Reshaping a minibinder for a MarR-type protein

The target is a helix-turn-helix MarR-type domain-containing protein from Pseudomonadota, possibly a single domain of a larger protein.

Target sequence: MKPAPAELAADTWRLMFDFFISSNPQRSESLTRRGLTPNDSRILNSLDTAGRPIGELARQFNSDPSNTTWVVDRLEQAGYVERRPSPTDRRVKLVALTPLGLETQTALLTEFRVPPPSLAALSSAELETLHRLFLKLSPPTTDR

Its site includes a helical stretch bearing the hydrophobic F17, F20 and I21 alongside the charged R14 and D18. The surface continues past N24, S28 and L31 to the segment from T37 to R42 and a loop containing D64 and P65. The binder is a helical miniprotein of 84 residues.

Starting binder sequence: SLSEEERKKLIDSLKEIAKKAFEGNMTDDEAAKELRELLKNYDLSEEMKKYIIEAFIAFMIAFDYEEMKIMLDMLGDQLKYKLQ

Predicted starting complex, target first:
Amino acid sequence: MKPAPAELAADTWRLMFDFFISSNPQRSESLTRRGLTPNDSRILNSLDTAGRPIGELARQFNSDPSNTTWVVDRLEQAGYVERRPSPTDRRVKLVALTPLGLETQTALLTEFRVPPPSLAALSSAELETLHRLFLKLSPPTTDR
Amino acid sequence: SLSEEERKKLIDSLKEIAKKAFEGNMTDDEAAKELRELLKNYDLSEEMKKYIIEAFIAFMIAFDYEEMKIMLDMLGDQLKYKLQ
């Protein structure tokens, strides 16, 4: 006997939740290998080479300002970021990626995007079906 | 197996560790150590303890603290299924 559509949808949702969890170990390994915390990664990923005021970072991440400063200090000591004076207000310090910081940010994004092995085990036909289904699940943003 | 009361207590405890992890800027390894100590107090298989730790770390990496509280409630619902 086939489950009702709503019951099947709920069960499928639970499988997707488990899949998300099971895909994480490689991202955790990427951070651990570099001695980075999740907060380090979040702040590093929010930066560019042009720089952002440290107060803006604290507001964006809704964290204790002292914790944001501590994370920026860690990233600076590791050589990933540097503080620069703002060209429009010398009292404002910008936090910007160094070349090493940009390289590290790029590597993390690349490593985070590596598909989990369970996807690699699917056949081409299965991957095509799954891809089509996930496109169908995405809400339209424009006329298609 | 866990009662519904034990499951809710576990999720509440996970939320407390999440608060500590975000405020203290924990590494994945530090969080895992805290979680292993917590989970010793529960009648759970090693497979299930591993699952809970992996879920917690996944949420730490992907979400901010407010979102993580939501994900931990979803984990509680998921555990209800897995522990039947």
């Amino acid at each position: 006997m086939k489950p009702a559509p709503a019951e099947l949808a709920a069960d499928t949702w639970r499988l997707m939740f488990d899949f998300f969890i099971s895909s994480n170990p490689q991202r955790s390994e990427s951070l651990t290998r570099r001695g980075l915390t999740p907060n380090d990664s979040r702040i590093l990923n929010s930066l560019d080479t042009a720089g952002r005021p440290i107060g803006e970072l604290a507001r964006q991440f809704n964290s204790d300002p002292s914790n944001t400063t501590w994370v920026v200090d860690r990233l600076e000591q590791a050589g990933y970021v540097e503080r620069r004076p703002s060209p429009t207000d010398r009292r404002v310090k910008l936090v910007a990626l160094t070349p090493l910081g940009l390289e590290t940010q790029t590597a993390l994004l690349t490593e985070f995007r590596v598909p989990p092995p369970s996807l690699a085990a699917l056949s081409s036909a299965e991957l095509e079906t799954l891809h089509r289904l996930f496109l169908k699940l995405s809400p339209p943003t424009t006329d298609r | 197996s866990l009662s519904e009361e034990e499951r809710k207590k576990l999720i509440d405890s996970l939320k407390e560790i999440a608060k500590k992890a975000f405020e203290g800027n924990m590494t994945d390894d530090e969080a895992a150590k805290e979680l292993r100590e917590l989970l010793k107090n529960y009648d759970l298989s090693e497979e299930m303890k591993k699952y809970i730790i992996e879920a917690f770390i996944a949420f730490m990496i992907a979400f901010d603290y407010e979102e993580m509280k939501i994900m931990l409630d979803m984990l509680g619902d998921q555990l209800k299924y897995k522990l039947q």

No binding measurements are involved here, and every structure and outcome is predicted. Each variant is built on the best design so far and compared with it. Mutations are always in the binder.

What happens with Q to N at position 78, in the binder's fourth helix? The mutation is predicted to be severely damaging, with no reliable bound structure. Q78 rests against the target's R14 and F17 and hydrogen bonds to both D18 and the backbone of R14. Asparagine has the same amide on a side chain one carbon shorter, so it probably cannot reach those partners. The starting design stays.

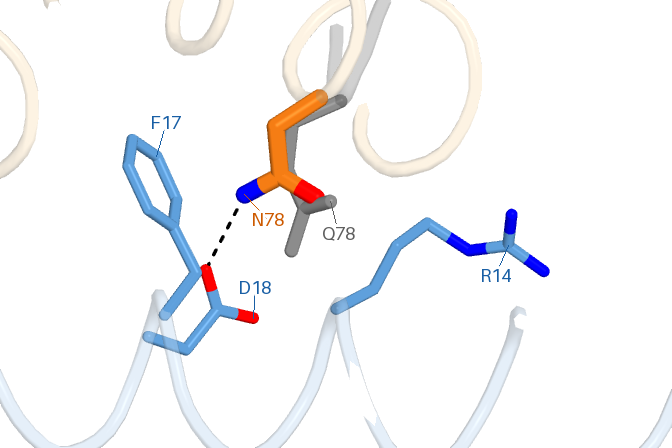
Q to N at position 78 near target R14, F17 and D18, with the old side chain gray, the new one orange and target residues blue. In every panel, a dashed line is a polar contact in that particular model; the text counts only contacts that most of the models share.

How about A to K at position 62, in the third helix, with Y to F at position 81, in the fourth? The calculation strongly disfavors the pair and cannot place the binder with confidence. A62 sits against the target's F20, and Y81 against R14. A long, charged lysine seems a poor match for a close fit to an aromatic ring, but the loss of the tyrosine hydroxyl could also matter.

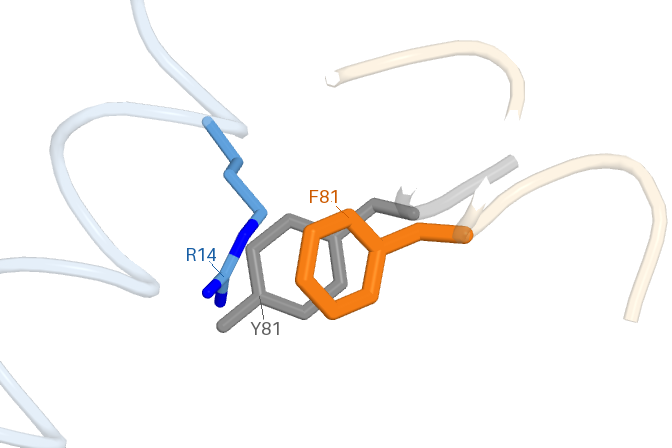
Y to F at position 81, beside target R14.

Can the binder take D to E at position 64, in the loop before the fourth helix, plus L to R at position 75, within that helix? This variant underperforms badly in silico, and its binding mode is uncertain. The binder's D64 only grazes the target's R42, and L75 lies at the edge of F17. One mutation lengthens an acid and the other brings charge toward a hydrophobic surface, and their effects cannot be separated.

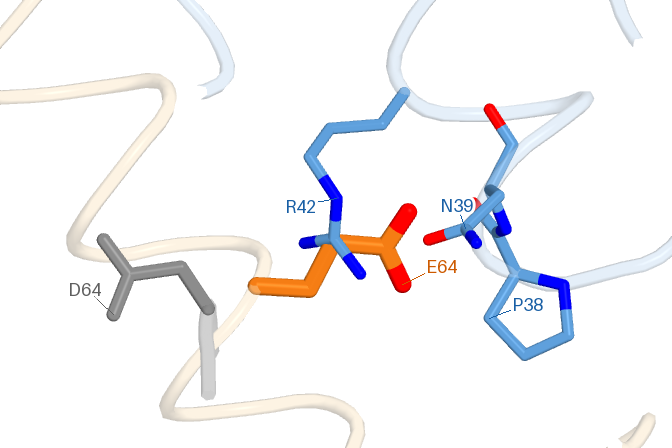
D to E at position 64, overlaid on the earlier design's pose with target P38, N39 and R42.

What about L to K at position 75 on its own? Predicted affinity decreases sharply, again without a trustworthy complex. The leucine's slight contact with the target's F17 hardly explains so large an effect. Since both variants with a positive charge here fare badly, leucine may help maintain a nonpolar environment around that ring or support the binder's own fold.

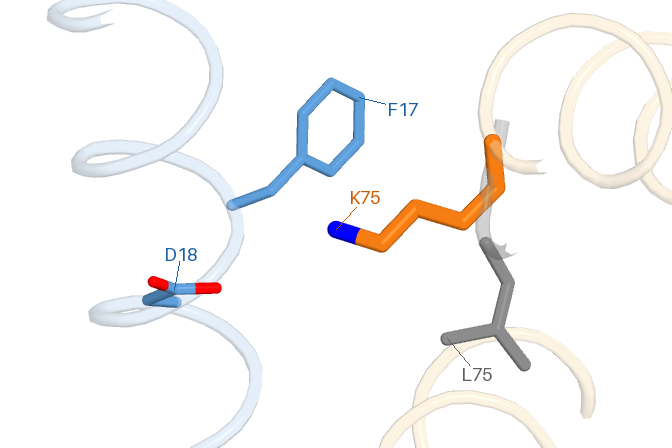
L to K at position 75, near target F17 and D18.

How does A to E at position 55, in the third helix, fare? It is predicted to be very damaging, and no convincing bound arrangement emerges. A55 lies against the target's I21. Glutamate likely brings too much bulk and charge to a spot that suits a methyl group, so the starting design remains the best so far.

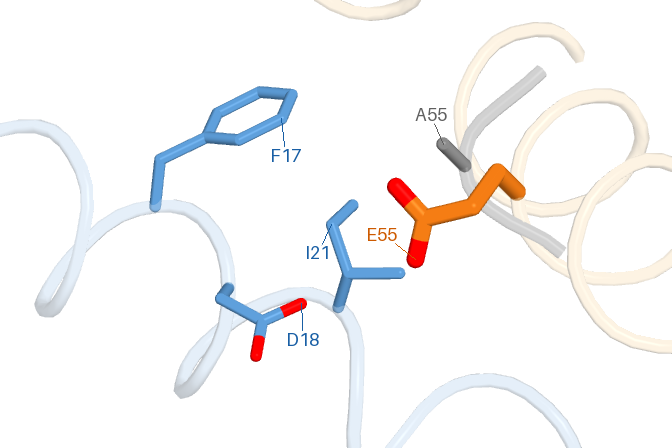
A to E at position 55, with target F17, D18 and I21.

What comes of M to L at position 26, in the loop after the first helix, and M to Y at position 60, in the third helix? The pair outperforms the starting design in silico, and both mutations are kept. L26 only brushes the target's T37 and P38, as methionine does. Y60 preserves the packing against P38 and the backbone hydrogen bond to R42. Elsewhere, the binder's F22, N25 and Y51 gain packing against the target's R42, N39 and D18, respectively. An aromatic ring is a good partner for proline and may settle the interface, though neither mutation can claim the gain alone.

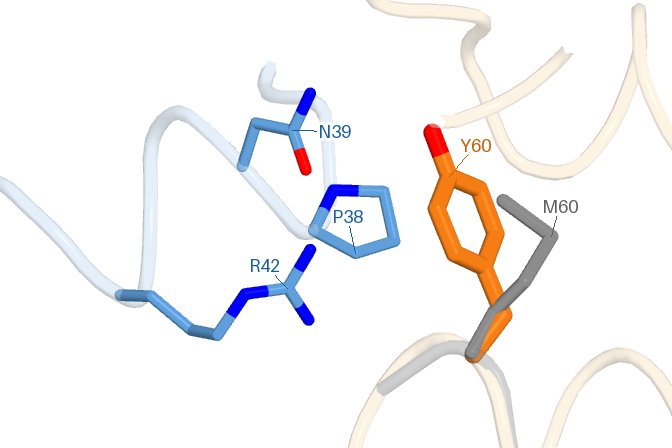
M to Y at position 60, beside target P38, N39 and R42.

Can the first helix accept F to H at position 22? Predicted affinity falls steeply, and phenylalanine stays. F22 lies against the target's R42, D64 and P65 while its backbone hydrogen bonds to N39. Histidine gives up these interactions and only skims R42 and S63. The binder's E23 also loses its packing with P65, and N25 with N39 and W70. The larger, less polar ring appears to hold this whole region in place.

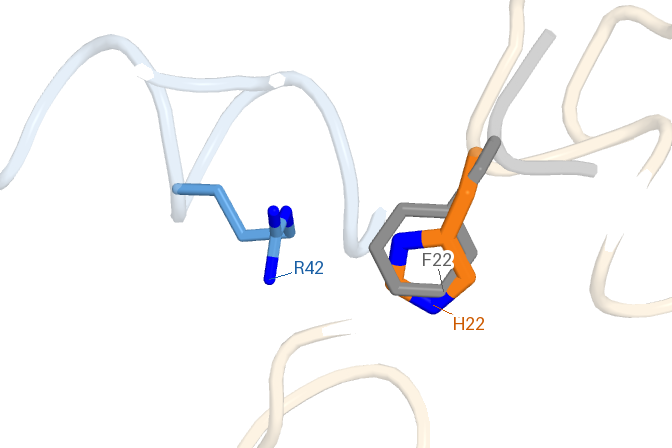
F to H at position 22 near target R42, with the old binder overlaid on the new pose.

What follows from F to Q at position 63, in the loop after the third helix, with Y to W at position 65, at the start of the fourth? The combination is heavily disfavored by the calculation, which finds no dependable complex. F63 packs against the target's F20, and its backbone hydrogen bonds to R42. Y65 lies on the target's D64 and P65, with a backbone hydrogen bond to D64. Removing one ring or enlarging the other could each upset the fit.

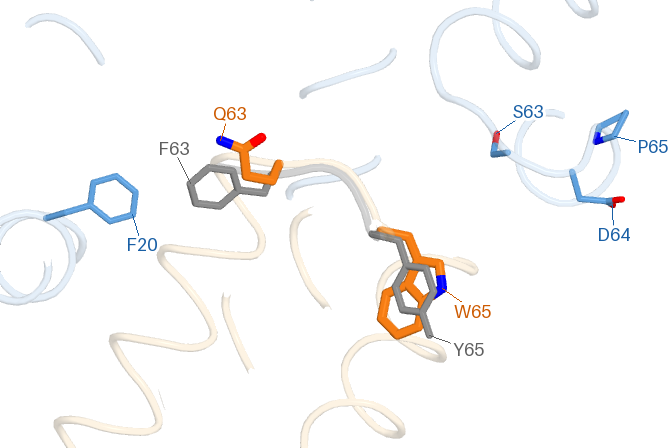
F to Q at position 63 and Y to W at position 65, with target F20, S63, D64 and P65.

And D to V at position 28, in the second helix? This is predicted to be advantageous, and it joins the best design so far. Aspartate hydrogen bonds to the target's S28, whereas valine packs against P38. A charged group is costly to strip of water, and the bond to serine may not repay that cost. A small hydrophobic side chain appears to suit the spot better.

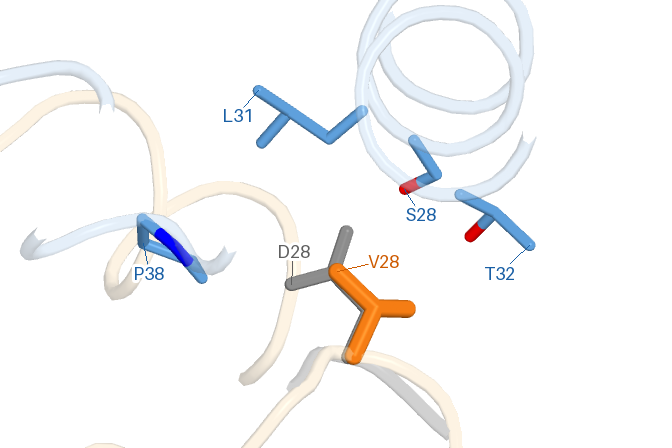
D to V at position 28, among target S28, L31, T32 and P38.

What do I to R at position 57 and I to E at position 61 do in the third helix? Predicted affinity decreases, and neither is kept. Position 57 stays at the fringe of the target's N24 and S28. I61, however, nestles among the target's R27, S28, L31, P38 and F112. Glutamate gains hydrogen bonds to N24 and S28 but loses R27, P38 and F112, and the binder's Y65 loses its backbone bond to the target's D64. The new polar bonds probably do not make up for a charge in a partly hydrophobic pocket, although R57 may contribute.

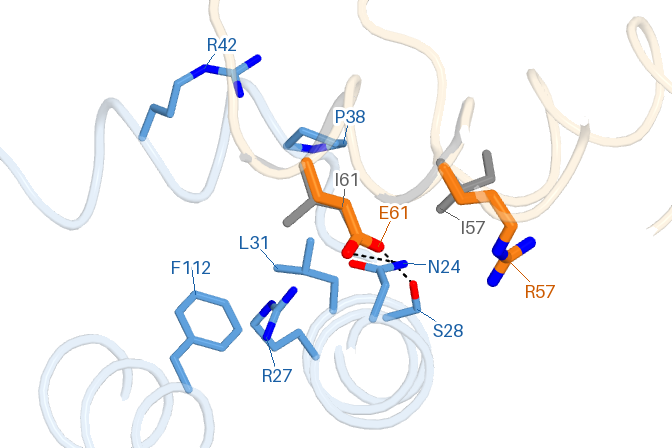
I to R at position 57 and I to E at position 61, with target N24, R27, S28, L31, P38, R42 and F112.

How does I to V at position 61 work with D to R at position 64? The variant outperforms the best design so far by a wide margin in silico, and both mutations carry forward. V61 retains the target's L31 and F112, gives up R27, S28 and P38, and gains packing with N24 and a backbone hydrogen bond to R42. At position 64, the binder's aspartate sits near the like charge of the target's own D64. Arginine makes a salt bridge with that residue, hydrogen bonds to S63 and the backbone of Q60, and packs against R42 and F61. The binder's K19 and E23 also form new contacts with P65. Turning repulsion into attraction is a persuasive explanation, but valine's share is unknown.

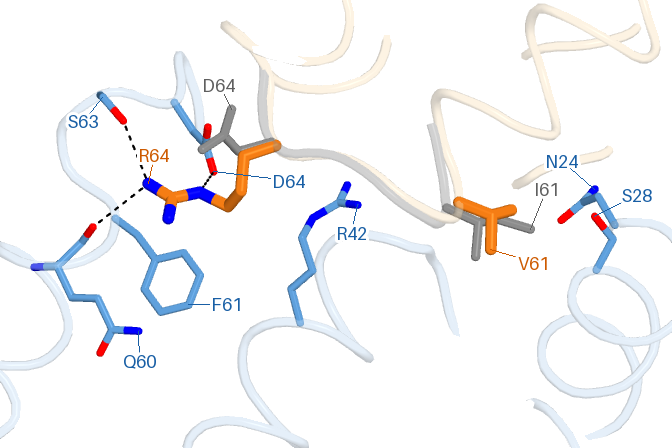
I to V at position 61 and D to R at position 64, with target N24, S28, R42, Q60, F61, S63 and D64.

What is the effect of A to D at position 58, in the third helix, with F to I at position 63? The pair is predicted to be highly damaging and is dropped. A58 touches the target's I21 and N24, while aspartate keeps only I21. Isoleucine preserves the backbone bond to R42 but loses F20. The binder's N25 also loses a hydrogen bond to the target's D40. Both the charge beside I21 and the missing aromatic contact are plausible causes.

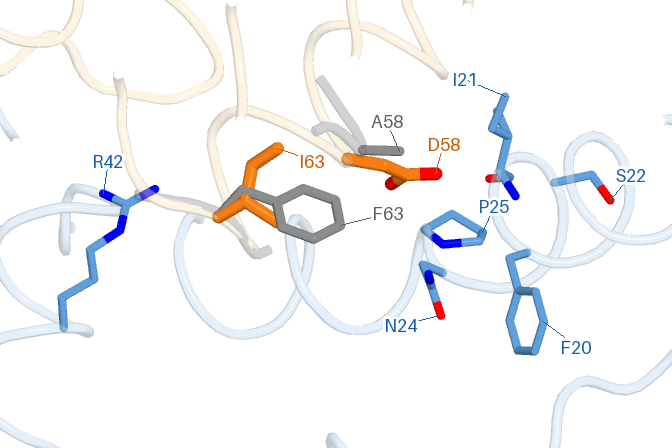
A to D at position 58 and F to I at position 63, with target F20, I21, S22, N24, P25 and R42.

Does L to R at position 26 make a difference? It is predicted to be tolerated, with essentially no change, so leucine remains. Both side chains make only glancing contact with the target's T37 and P38, which probably leaves room for quite different chemistry.

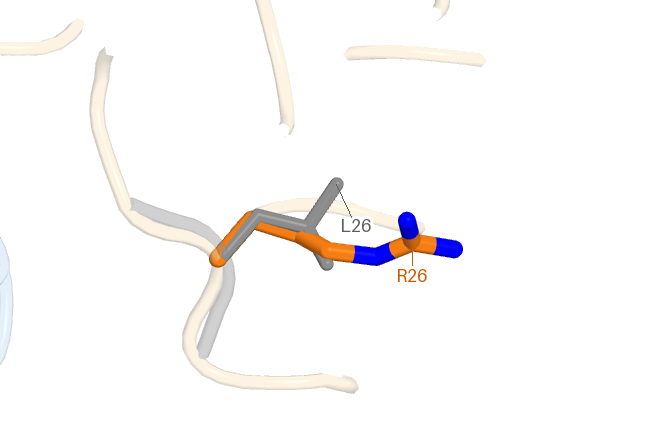
L to R at position 26, with no target residue near enough to be drawn.

What about A to S at position 58 together with Q to E at position 78? The calculation disfavors this variant, and it is set aside. Serine keeps the contact with the target's N24 and hydrogen bonds to the backbone of I21. Glutamate still lies against R14 and F17, but loses glutamine's hydrogen bonds and puts a negative charge beside D18. Together with the asparagine result, this suggests that position 78 needs both reach and a hydrogen bond donor, though serine may share the blame.

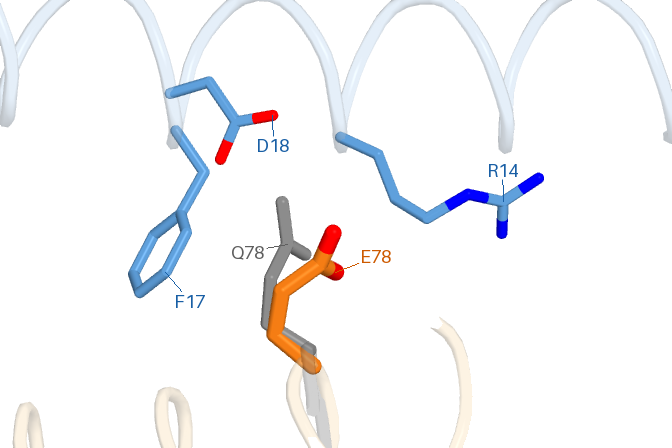
Q to E at position 78, beside target R14, F17 and D18.

How does F to N at position 63 do alone? Predicted affinity decreases greatly, and phenylalanine is retained. Asparagine packs against the target's P38 and R42 and hydrogen bonds to the backbone of P38, but abandons F20 and the backbone bond to R42. The binder's F22 also loses its hold on N39 and R42. This isolates the cost of replacing F63 and, like the glutamine and isoleucine variants, points to a need for an aromatic ring against F20.

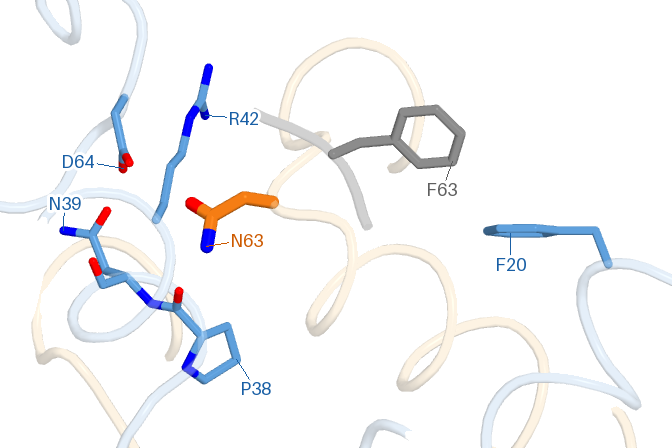
F to N at position 63, with target F20, P38, N39, R42 and D64.

Is there room for E to M at position 23, in the first helix, with Y to M at position 65? The variant underperforms severely in silico, with no confidently placed binder. Both original residues lie against the target's P65. E23 also makes a backbone hydrogen bond with it, and Y65 makes one with the target's D64. Methionine can form the same backbone bonds, so altered side-chain packing seems the likelier problem, at either position or both.

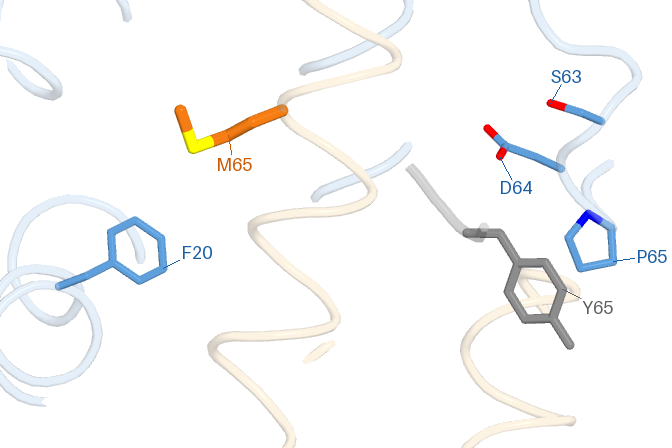
Y to M at position 65, overlaid on the earlier design's pose with target F20, S63, D64 and P65.

What happens with A to M at position 58 and M to V at position 74, in the fourth helix? Together they are predicted to be damaging, and neither is adopted. M58 keeps the target's N24 and trades I21 for F20, while V74 still touches F17. The binder's F59 loses its packing with F20 and I21, and V61 loses N24. The longer side chain at 58 may crowd its neighbors, although the shorter one at 74 could also play a part.

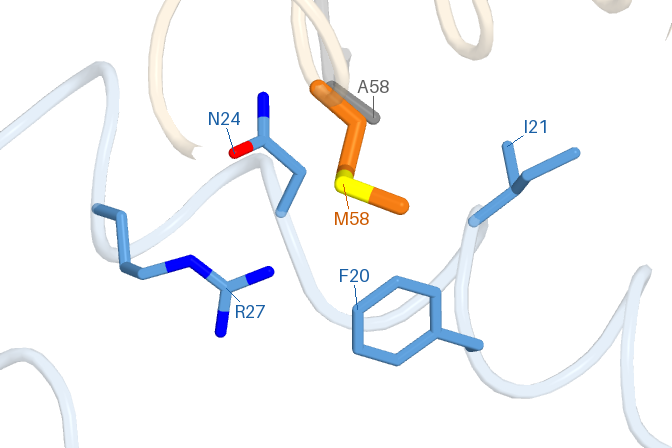
A to M at position 58, among target F20, I21, N24 and R27.

The best design overall carries M to L at position 26, D to V at 28, M to Y at 60, I to V at 61 and D to R at 64. It far outperforms the starting design in silico, and its interface is predicted with confidence.

Final binder sequence: SLSEEERKKLIDSLKEIAKKAFEGNLTVDEAAKELRELLKNYDLSEEMKKYIIEAFIAFYVAFRYEEMKIMLDMLGDQLKYKLQ

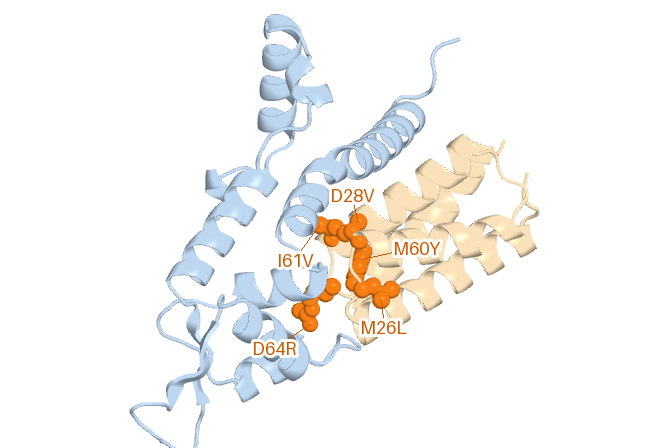
The final complex, with the target pale blue, the binder pale orange and side chains that differ from the start as orange spheres.

For this target, the predictions favor a closely fitted nonpolar surface over F17, F20 and I21. On the binder, that means aromatic F59 and F63, hydrophobic M74 and L75, and a small alanine at 55. Alanine also looks preferable at 58 and 62, though those positions only change in pairs. At the polar end of this patch, the predictions favor glutamine at 78 to bridge the target's R14 and D18, with the binder's Y51, Y81 and K82 adding polar contacts.

Across the rest of the site, the favored binder has V28 and Y60 against the target's P38, V61 against L31 and F112, and the rings of F22 and Y65 against P65. It also has arginine at 64 facing the target's acidic D64, while position 26 seems permissive. The calculations argue against placing charges on hydrophobic surfaces, setting acids beside the target's D18 or D64, shortening the side chain at 78, or replacing the phenylalanines at 22 and 63 with smaller polar residues.